# Nanobody design review: a clostridial tetratricopeptide repeat protein

The target was a tetratricopeptide repeat protein from Clostridia.

Target sequence: MLKKKLRGKSKFLKKMNELMEIYSRNQDTAFAYRELLGLESMIRYEGEQAMFDLNKASLLYDMGRYREAETVLKQIPSINPTFDAMCESLRFKLLEVR

Starting nanobody, numbered sequentially: QLQLVESGGGLVQPGGSLRLSCEASGFTVSDYIMGWYRQAPGKQRELVAYISPRGITKYADSVKGRFTISRDNAKNTVYLQMNSLRPEDTAIYYCAKLEYKYFGRLYTYWGKGTPVTVSS

Structure prediction before any mutation:
Amino acid sequence: MLKKKLRGKSKFLKKMNELMEIYSRNQDTAFAYRELLGLESMIRYEGEQAMFDLNKASLLYDMGRYREAETVLKQIPSINPTFDAMCESLRFKLLEVR
Amino acid sequence: QLQLVESGGGLVQPGGSLRLSCEASGFTVSDYIMGWYRQAPGKQRELVAYISPRGITKYADSVKGRFTISRDNAKNTVYLQMNSLRPEDTAIYYCAKLEYKYFGRLYTYWGKGTPVTVSS
């Protein structure tokens, strides 16, 4: 059972941010996807799960795996307006490729 | 050249109403998620509302039921109707164009802001 609210620092978020920096520089989507999946065991909180799923859907989209991206995106709950805006942006991009 | 120009801010008593406008040029507002942020003194900017290309709207809990975001595509303008204003709504309000690119990063292009003061 995932905890509802993050208390203190997050090992998951730290590792995800490091991966994000690598991806921003090398644009290696397949590497980023594989490394992101390796972080799943660090997830402790619902917010971390939501961020993991959004990043997973984003990388699937970048890889052209649109149906899989859509499936992952549909299961992501509403968190807050900023996070929800990111999800909505990706949803709109998926609609454009249909 | 991209430009966002906010207007409609001012001084209002608690319980009052204001309508903020954001006229965009250099891009079409209906192609992007458009949002209103606010920043109170000593606080970080927070997203209070957005409207998506599909017309989906979302609100921060602190303003839900009191604020309404809308847009007029013919005028390339986004609005924030603010009702039942409270002193804690005092802030500079910024219109923003939002774009998600990757890895949970939401990129924003900011307007200049319009100040709103709600004083008792």
């Amino acid at each position: 059972m995932l905890k509802k609210k993050l208390r203190g620092k997050s090992k998951f978020l730290k590792k995800m941010n490091e991966l994000m920096e690598i991806y921003s520089r090398n644009q290696d989507t397949a590497f980023a996807y594989r490394e992101l999946l390796g972080l799943e065991s660090m997830i402790r909180y619902e917010g971390e799960q939501a961020m993991f799923d959004l990043n997973k859907a984003s990388l699937l989209y970048d890889m052209g795996r649109y149906r899989e991206a859509e499936t992952v995106l549909k299961q992501i709950p509403s968190i807050n307006p900023t996070f929800d805006a990111m999800c909505e942006s990706l949803r709109f991009k998926l609609l454009e490729v249909r | 050249q991209l430009q966002l120009v906010e207007s409609g801010g001012g001084l209002v008593q608690p319980g009052g109403s204001l309508r903020l406008s954001c006229e965009a040029s250099g891009f079409t507002v209906s192609d992007y998620i458009m949002g209103w942020y606010r920043q109170a003194p000593g606080k970080q900017r927070e997203l209070v509302a957005y409207i998506s290309p599909r017309g989906i709207t979302k609100y921060a809990d602190s303003v839900k039921g009191r604020f309404t975001i809308s847009r007029d595509n013919a005028k390339n303008t986004v609005y924030l109707q603010m009702n039942s204003l409270r002193p804690e709504d005092t802030a500079i309000y910024y219109c923003a164009k939002l774009e998600y690119k990757y890895f949970g990063r939401l990129y924003t292009y900011w307007g200049k802001g319009t100040p709103v003061t709600v004083s008792s």

Every structure and effect described here was predicted, and none was measured.

## CDR2 and CDR3 against the target helices

The first variant combined three binder swaps: aspartate 31 to serine, isoleucine 56 to lysine and arginine 105 to serine. Asp31 had grazed target Phe92, Ile56 had rested on target Glu88, and Arg105 had lain against target Met20 while forming a salt bridge with Glu21. The predicted effect was strongly negative. No reliable pose emerged, so the damage could not be traced to one swap.

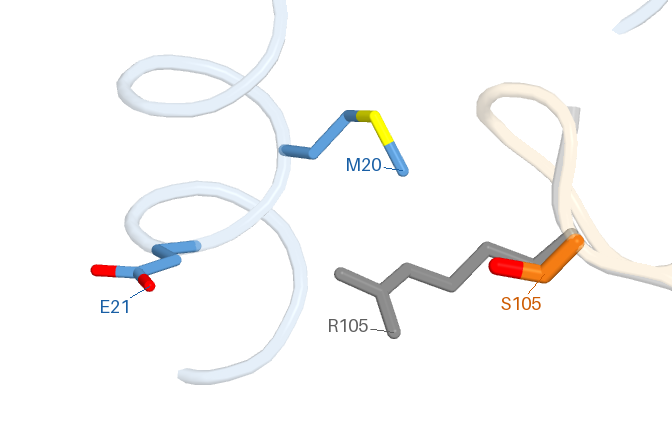
Arginine 105 to serine near target Met20 and Glu21, with the old side chain gray, the new one orange and target residues blue. Here and below, any dashes link polar atoms that lie close in one sampled model; the text follows the consensus of the predictions, so the two can differ.

Serine 52 to asparagine enlarged a CDR2 residue that hydrogen-bonded to target Glu88. The variant ranked far worse. Asn52 kept the bond, but binder Arg54 lost its salt bridge to Glu88 and its contact with target Leu95, and binder Ile56 came off Glu88. The extra bulk probably disturbed these neighbors.

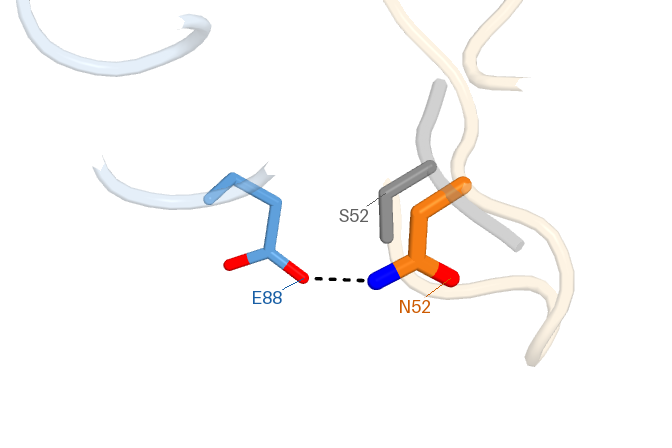
Serine 52 to asparagine beside target Glu88.

Tyrosine 100 to phenylalanine removed a hydroxyl from CDR3. Tyr100 had touched target Leu54, Ser58, Met86, Ser89 and Leu90, hydrogen-bonding to Ser58 and, through the backbone, to Ser89. The predicted effect was negative. Phe100 kept most of the packing but lost Leu90 and both bonds, suggesting that the hydroxyl helped seat the ring.

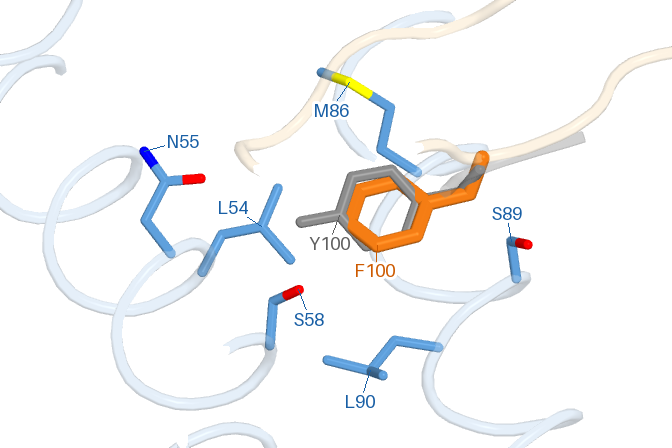
Tyrosine 100 to phenylalanine among target Leu54, Ser58, Met86 and Ser89.

Lysine 58 to histidine, tyrosine 100 to asparagine and arginine 105 to phenylalanine came together. Binder Lys58 and Arg105 had formed salt bridges with target Asp84 and Glu21, respectively, while Tyr100 lay against target Leu54 and Met86. This variant ranked far worse and could not be placed confidently. Removing two charge pairs and a well-packed ring may have been too much at once.

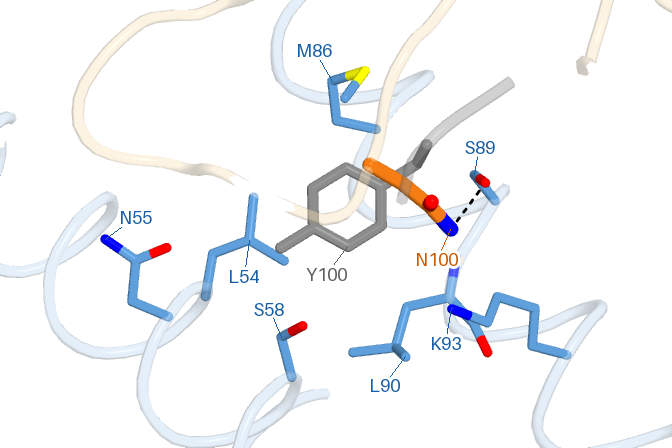
Tyrosine 100 to asparagine among target Leu54, Ser58, Met86 and Ser89.

Serine 52 to arginine replaced the small hydrogen-bonding partner of target Glu88 with a long, positive side chain. The predicted effect was strongly negative, with no dependable pose. Despite its complementary charge, arginine probably did not fit.

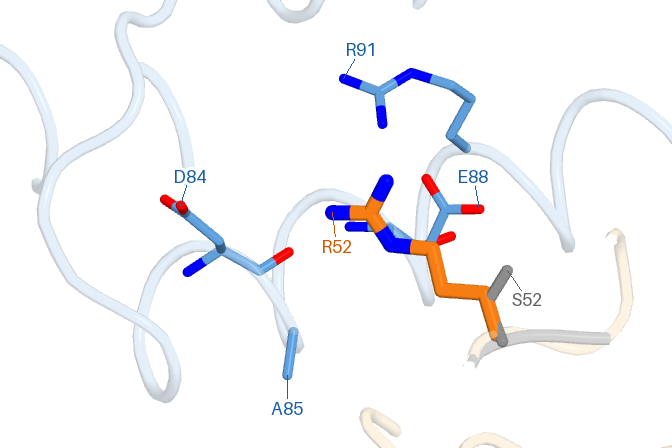
Serine 52 to arginine, laid onto the earlier pose near target Asp84, Glu88 and Arg91.

The next variant joined tyrosine 100 to phenylalanine, tyrosine 102 to phenylalanine and leucine 106 to methionine. On the target, Tyr100 had bonded to Ser58, Tyr102 had touched Tyr23, and Leu106 had touched Met86. The combination ranked worse. Phe102 kept its contact and Met106 added target Ala85, but the Ser58 bond and binder Arg105's salt bridge disappeared. The swap at 100, already unfavorable alone, may have been enough to explain this.

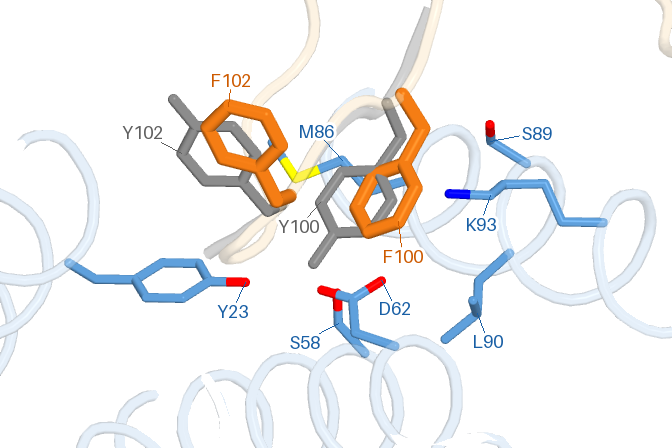
Tyrosines 100 and 102 to phenylalanine near target Tyr23, Ser58 and Met86.

## The CDR3 tip near target Met20 and Tyr23

Tyrosine 102 to glycine, again made on the starting design, removed the ring that leaned on target Tyr23. The predicted effect was positive, and this became the working design. Gly102 only grazed target Ser58. Binder Tyr100 lost its packing on Ser58 and its backbone bond to target Ser89, and binder Phe103 left target Met16. These losses did not explain the gain, though glycine may have let the loop turn with less strain.

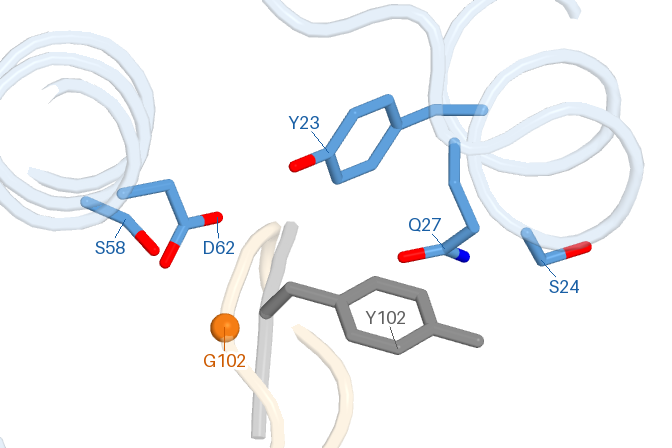
Tyrosine 102 to glycine near target Tyr23 and Ser58.

Lysine 101 to arginine altered a residue with no stable target contact. The ranking hardly moved, and the swap was set aside. Arg101 brushed target Lys93 and binder Tyr100 lost target Leu90. Exchanging one positive side chain for another apparently mattered little here.

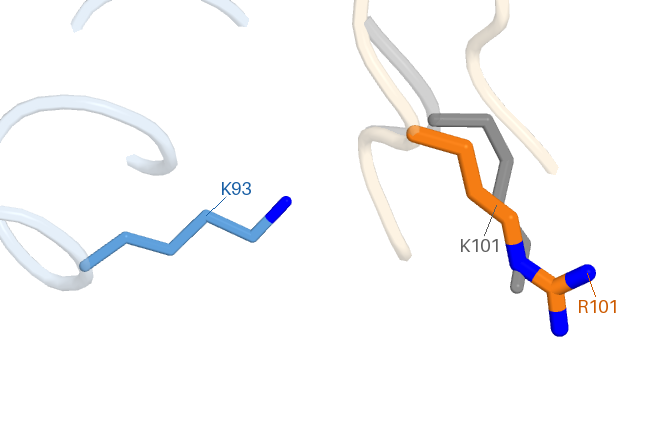
Lysine 101 to arginine beside target Lys93.

Arginine 105 to tyrosine replaced a side chain that by now only skimmed target Ser24. The variant ranked worse. Tyr105 settled on target Met20, while binder Tyr100 gained hydrogen bonds to target Asn55 and Ser89 but lost packing on Ser89 and Leu90. This mixed exchange offered no clear cause.

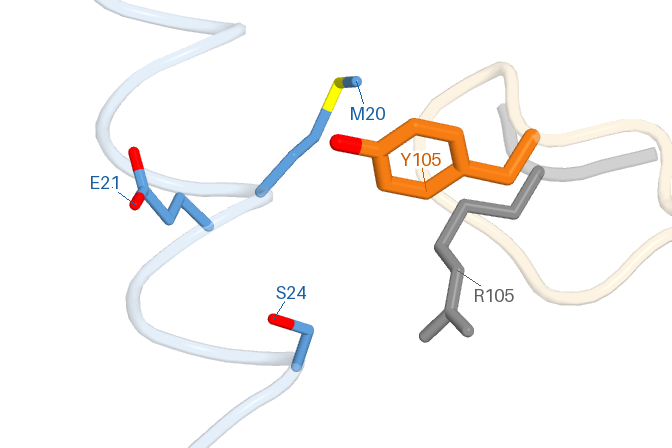
Arginine 105 to tyrosine near target Met20, Glu21 and Ser24.

Arginine 105 to tryptophan put a larger ring at the same light contact with target Ser24. The predicted effect was negative. Trp105 scarcely reached target Met20 and Ser24, so the position may have been too exposed to reward an aromatic group.

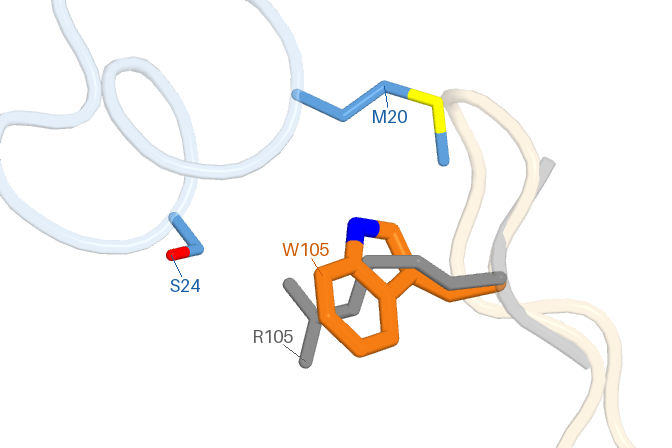
Arginine 105 to tryptophan near target Met20 and Ser24.

Phenylalanine 103 to tryptophan, glycine 104 to isoleucine and arginine 105 to glutamate changed three consecutive residues. Phe103 had nestled among target Leu19, Met20, Tyr23, Ala32, Asn55 and Leu59, Gly104 had made a backbone bond to Asn55, and Arg105 had skimmed Ser24. The predicted effect was about neutral, and the working design stayed. Trp103 occupied much the same patch, Ile104 added target Lys3, Met51, Leu54 and Met86, and Glu105 met Met20. The broader footprint brought no advantage, perhaps because gains and costs cancelled.

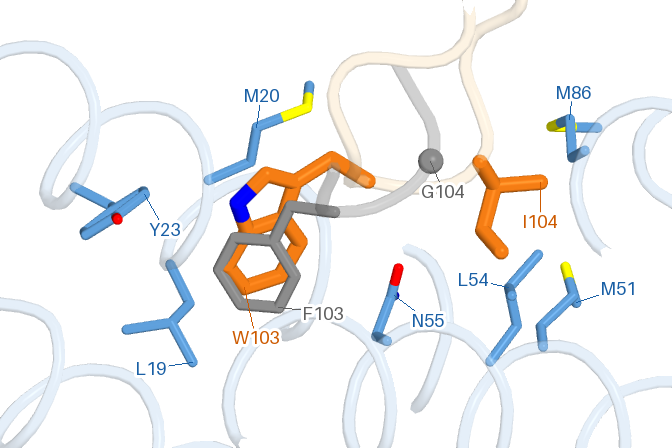
Phenylalanine 103 to tryptophan and glycine 104 to isoleucine near target Met20, Tyr23, Leu54 and Asn55.

## The CDR3 flanks, CDR1 and neighboring patches

Tyrosine 50 to glutamate was combined with leucine 98 to glycine and glycine 102 to tyrosine. Tyr50 had covered target Asp84, Ala85 and Glu88 and bonded to the Asp84 backbone, while Leu98 and Gly102 had lightly touched target Ala85 and Ser58, respectively. The variant ranked far worse and yielded no trustworthy pose. A new acid beside two target acids was a plausible cause, although either CDR3 swap could have contributed.

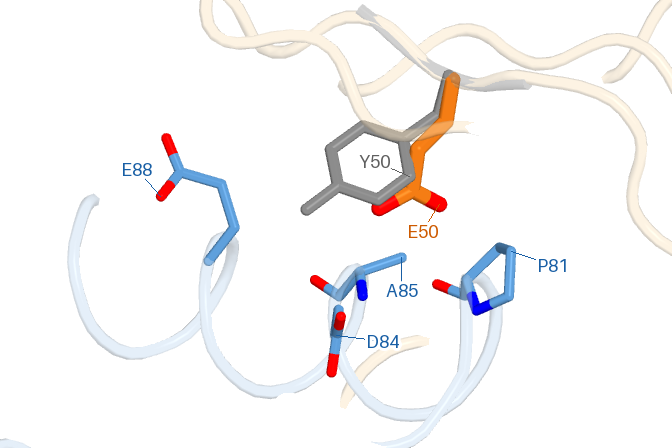
Tyrosine 50 to glutamate, laid onto the earlier pose near target Asp84, Ala85 and Glu88.

Aspartate 31 to serine, tyrosine 107 to aspartate and threonine 108 to valine involved residues without lasting target contacts. The ranking was essentially unchanged, and none was kept. Ser31 just reached target Phe92 and the other two stayed clear, which probably explained the indifference.

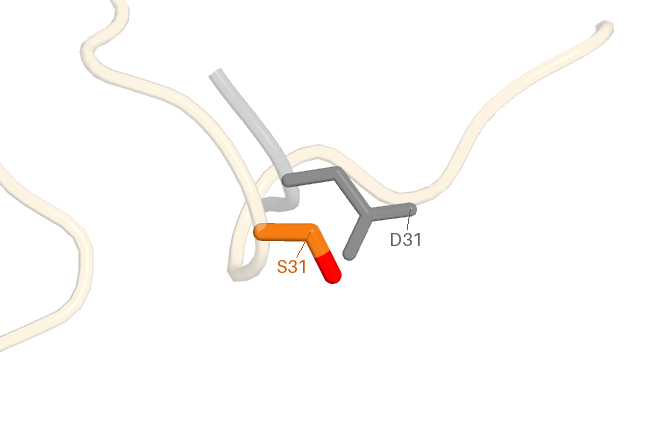
Aspartate 31 to serine, with no target residue close enough to draw.

Phenylalanine 103 to methionine put a flexible chain in place of the ring lying on target Leu19, Met20, Tyr23, Ala32, Asn55 and Leu59. It ranked better and joined Gly102 in the working design. Met103 kept all those contacts except Ala32, and binder Arg105 gained target Tyr23. Methionine may have adapted more easily to this largely hydrophobic surface.

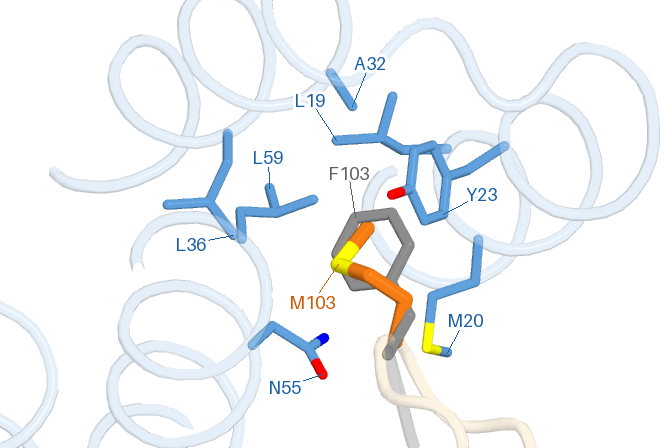
Phenylalanine 103 to methionine among target Leu19, Met20, Tyr23 and Leu59.

Aspartate 31 to arginine, glutamate 99 to aspartate and lysine 101 to arginine followed. Asp31 had at most brushed target Phe92, and the others had no steady partner. The predicted effect was positive, and all three were carried forward. Arg31 formed a salt bridge with target Glu96, Asp99 stayed free, and Arg101 grazed target Lys93, to which binder Tyr100 gained a backbone bond. The new charge pair seemed the likeliest reason, but no variant isolated it.

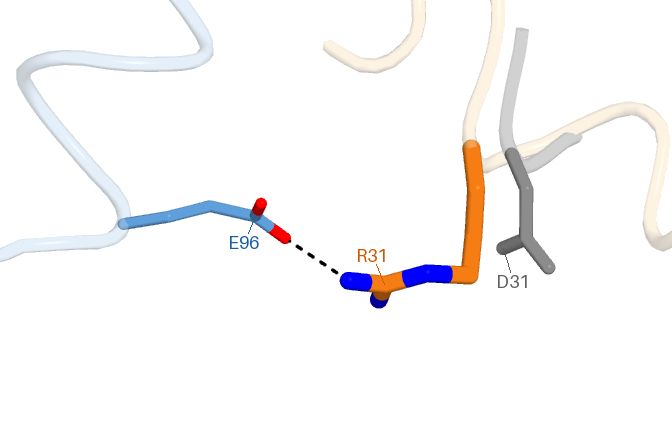
Aspartate 31 to arginine beside target Glu96.

## Target Glu88 and the surface under CDR3

Serine 52 to glutamate changed the binder's hydrogen-bond donor to target Glu88. The predicted effect was strongly negative. Glu52 sat close to that like charge, binder Tyr50 lost its hold on target Asp84, and binder Ile56 left Glu88. Repulsion probably compounded the crowding suspected with asparagine and arginine.

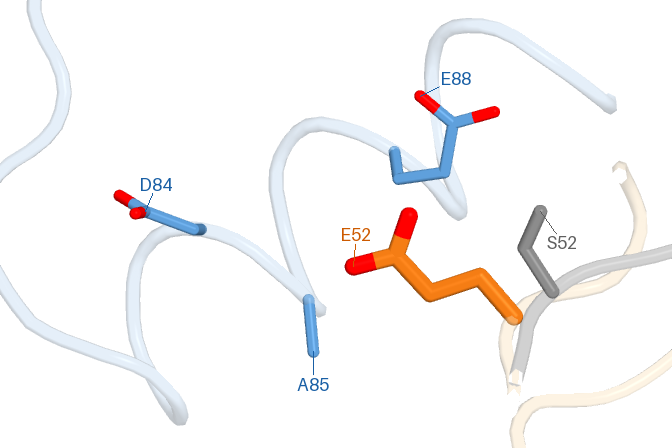
Serine 52 to glutamate near target Asp84, Ala85 and Glu88.

Another variant combined arginine 31 to serine, methionine 103 to phenylalanine and arginine 105 to glutamine. On the target, Arg31 had paired with Glu96, Met103 had covered the Leu19 patch, and Arg105 had touched Tyr23 and Ser24 and bonded to Gln27. It ranked worse. Phe103 regained target Ala32 and made a backbone bond to Ser58, but Ser31 had no partner and Gln105 only skimmed Ser24. Both the lost polar contacts and the returning ring may have counted.

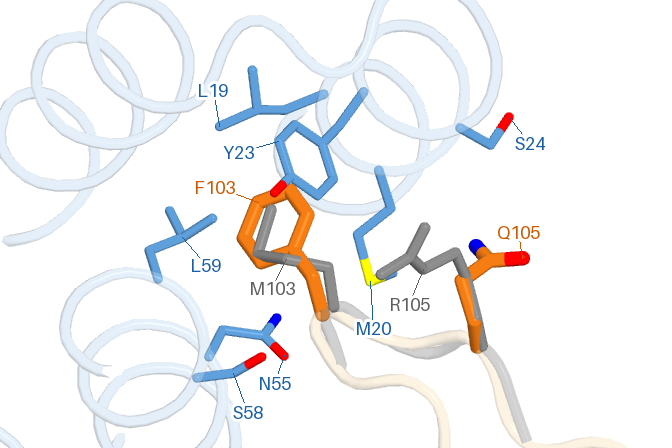
Methionine 103 to phenylalanine and arginine 105 to glutamine near target Met20, Tyr23 and Ser24.

Glycine 102 to tyrosine restored the original residue where glycine lightly touched target Ser58. The variant ranked far worse, with no reliable pose. Since the starting design had accommodated Tyr102, the remodelled loop had perhaps grown more dependent on glycine's small size or flexibility.

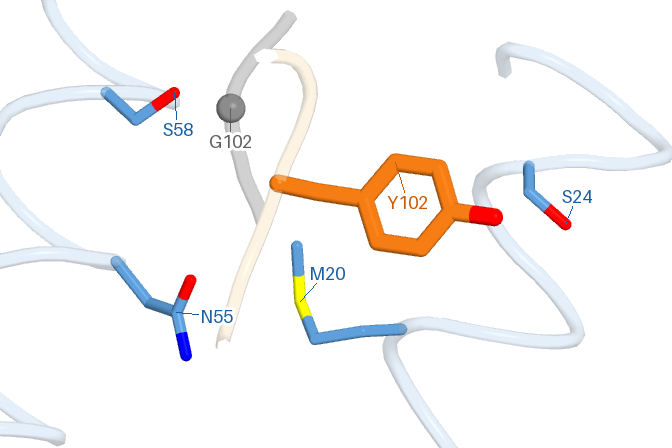
Glycine 102 to tyrosine near target Met20, Ser24, Asn55 and Ser58.

Tyrosine 100 to phenylalanine was then made in the working design, where Tyr100 lay on target Leu54, Met86 and Ser89 and had a backbone bond to Lys93. The predicted effect was negative. Phe100 kept the packing but lost that bond. The hydroxyl had no evident partner here, so the contacts only partly explained the preference for tyrosine.

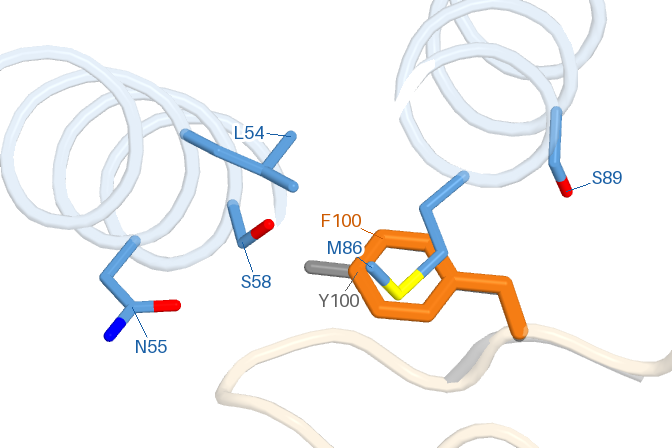
Tyrosine 100 to phenylalanine among target Leu54, Met86 and Ser89.

## The whole interface

The best design carried aspartate 31 to arginine, glutamate 99 to aspartate, lysine 101 to arginine, tyrosine 102 to glycine and phenylalanine 103 to methionine. It ranked far better than the start, and its interface was predicted with confidence.

Final sequence: QLQLVESGGGLVQPGGSLRLSCEASGFTVSRYIMGWYRQAPGKQRELVAYISPRGITKYADSVKGRFTISRDNAKNTVYLQMNSLRPEDTAIYYCAKLDYRGMGRLYTYWGKGTPVTVSS

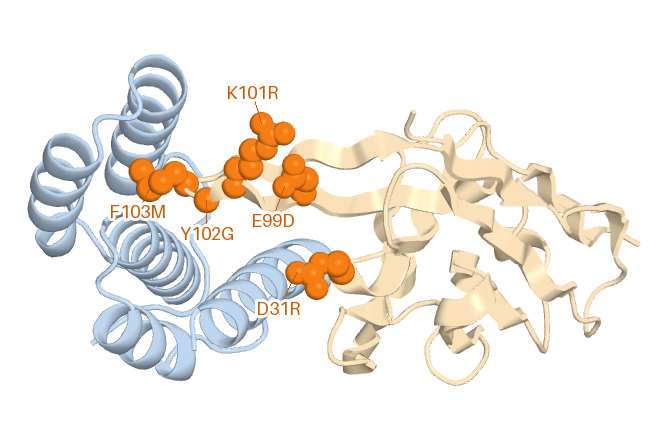
The final complex, with the target pale blue, the binder pale orange and side chains that differ from the start as orange spheres.

In CDR2, the predictions favored a small hydrogen-bonding serine at 52, facing target Glu88. Around it, binder Tyr50, Arg54, Ile56 and Lys58 engaged the target's acidic Asp84 and Glu88, though none was tested alone. In CDR3, they favored tyrosine over phenylalanine at 100, glycine at 102, and a flexible, hydrophobic methionine at 103 against target Leu19, Met20, Tyr23 and Leu59. Arginine at binder position 31 complemented target Glu96, with support only from combined swaps.

The predictions argued against larger residues at binder position 52 whatever their charge, against restoring tyrosine at 102, and against aromatic replacements for Arg105. They also gave no reason to pursue contact area for its own sake, since the smaller side chains at 102 and 103 ranked better while touching less of the target.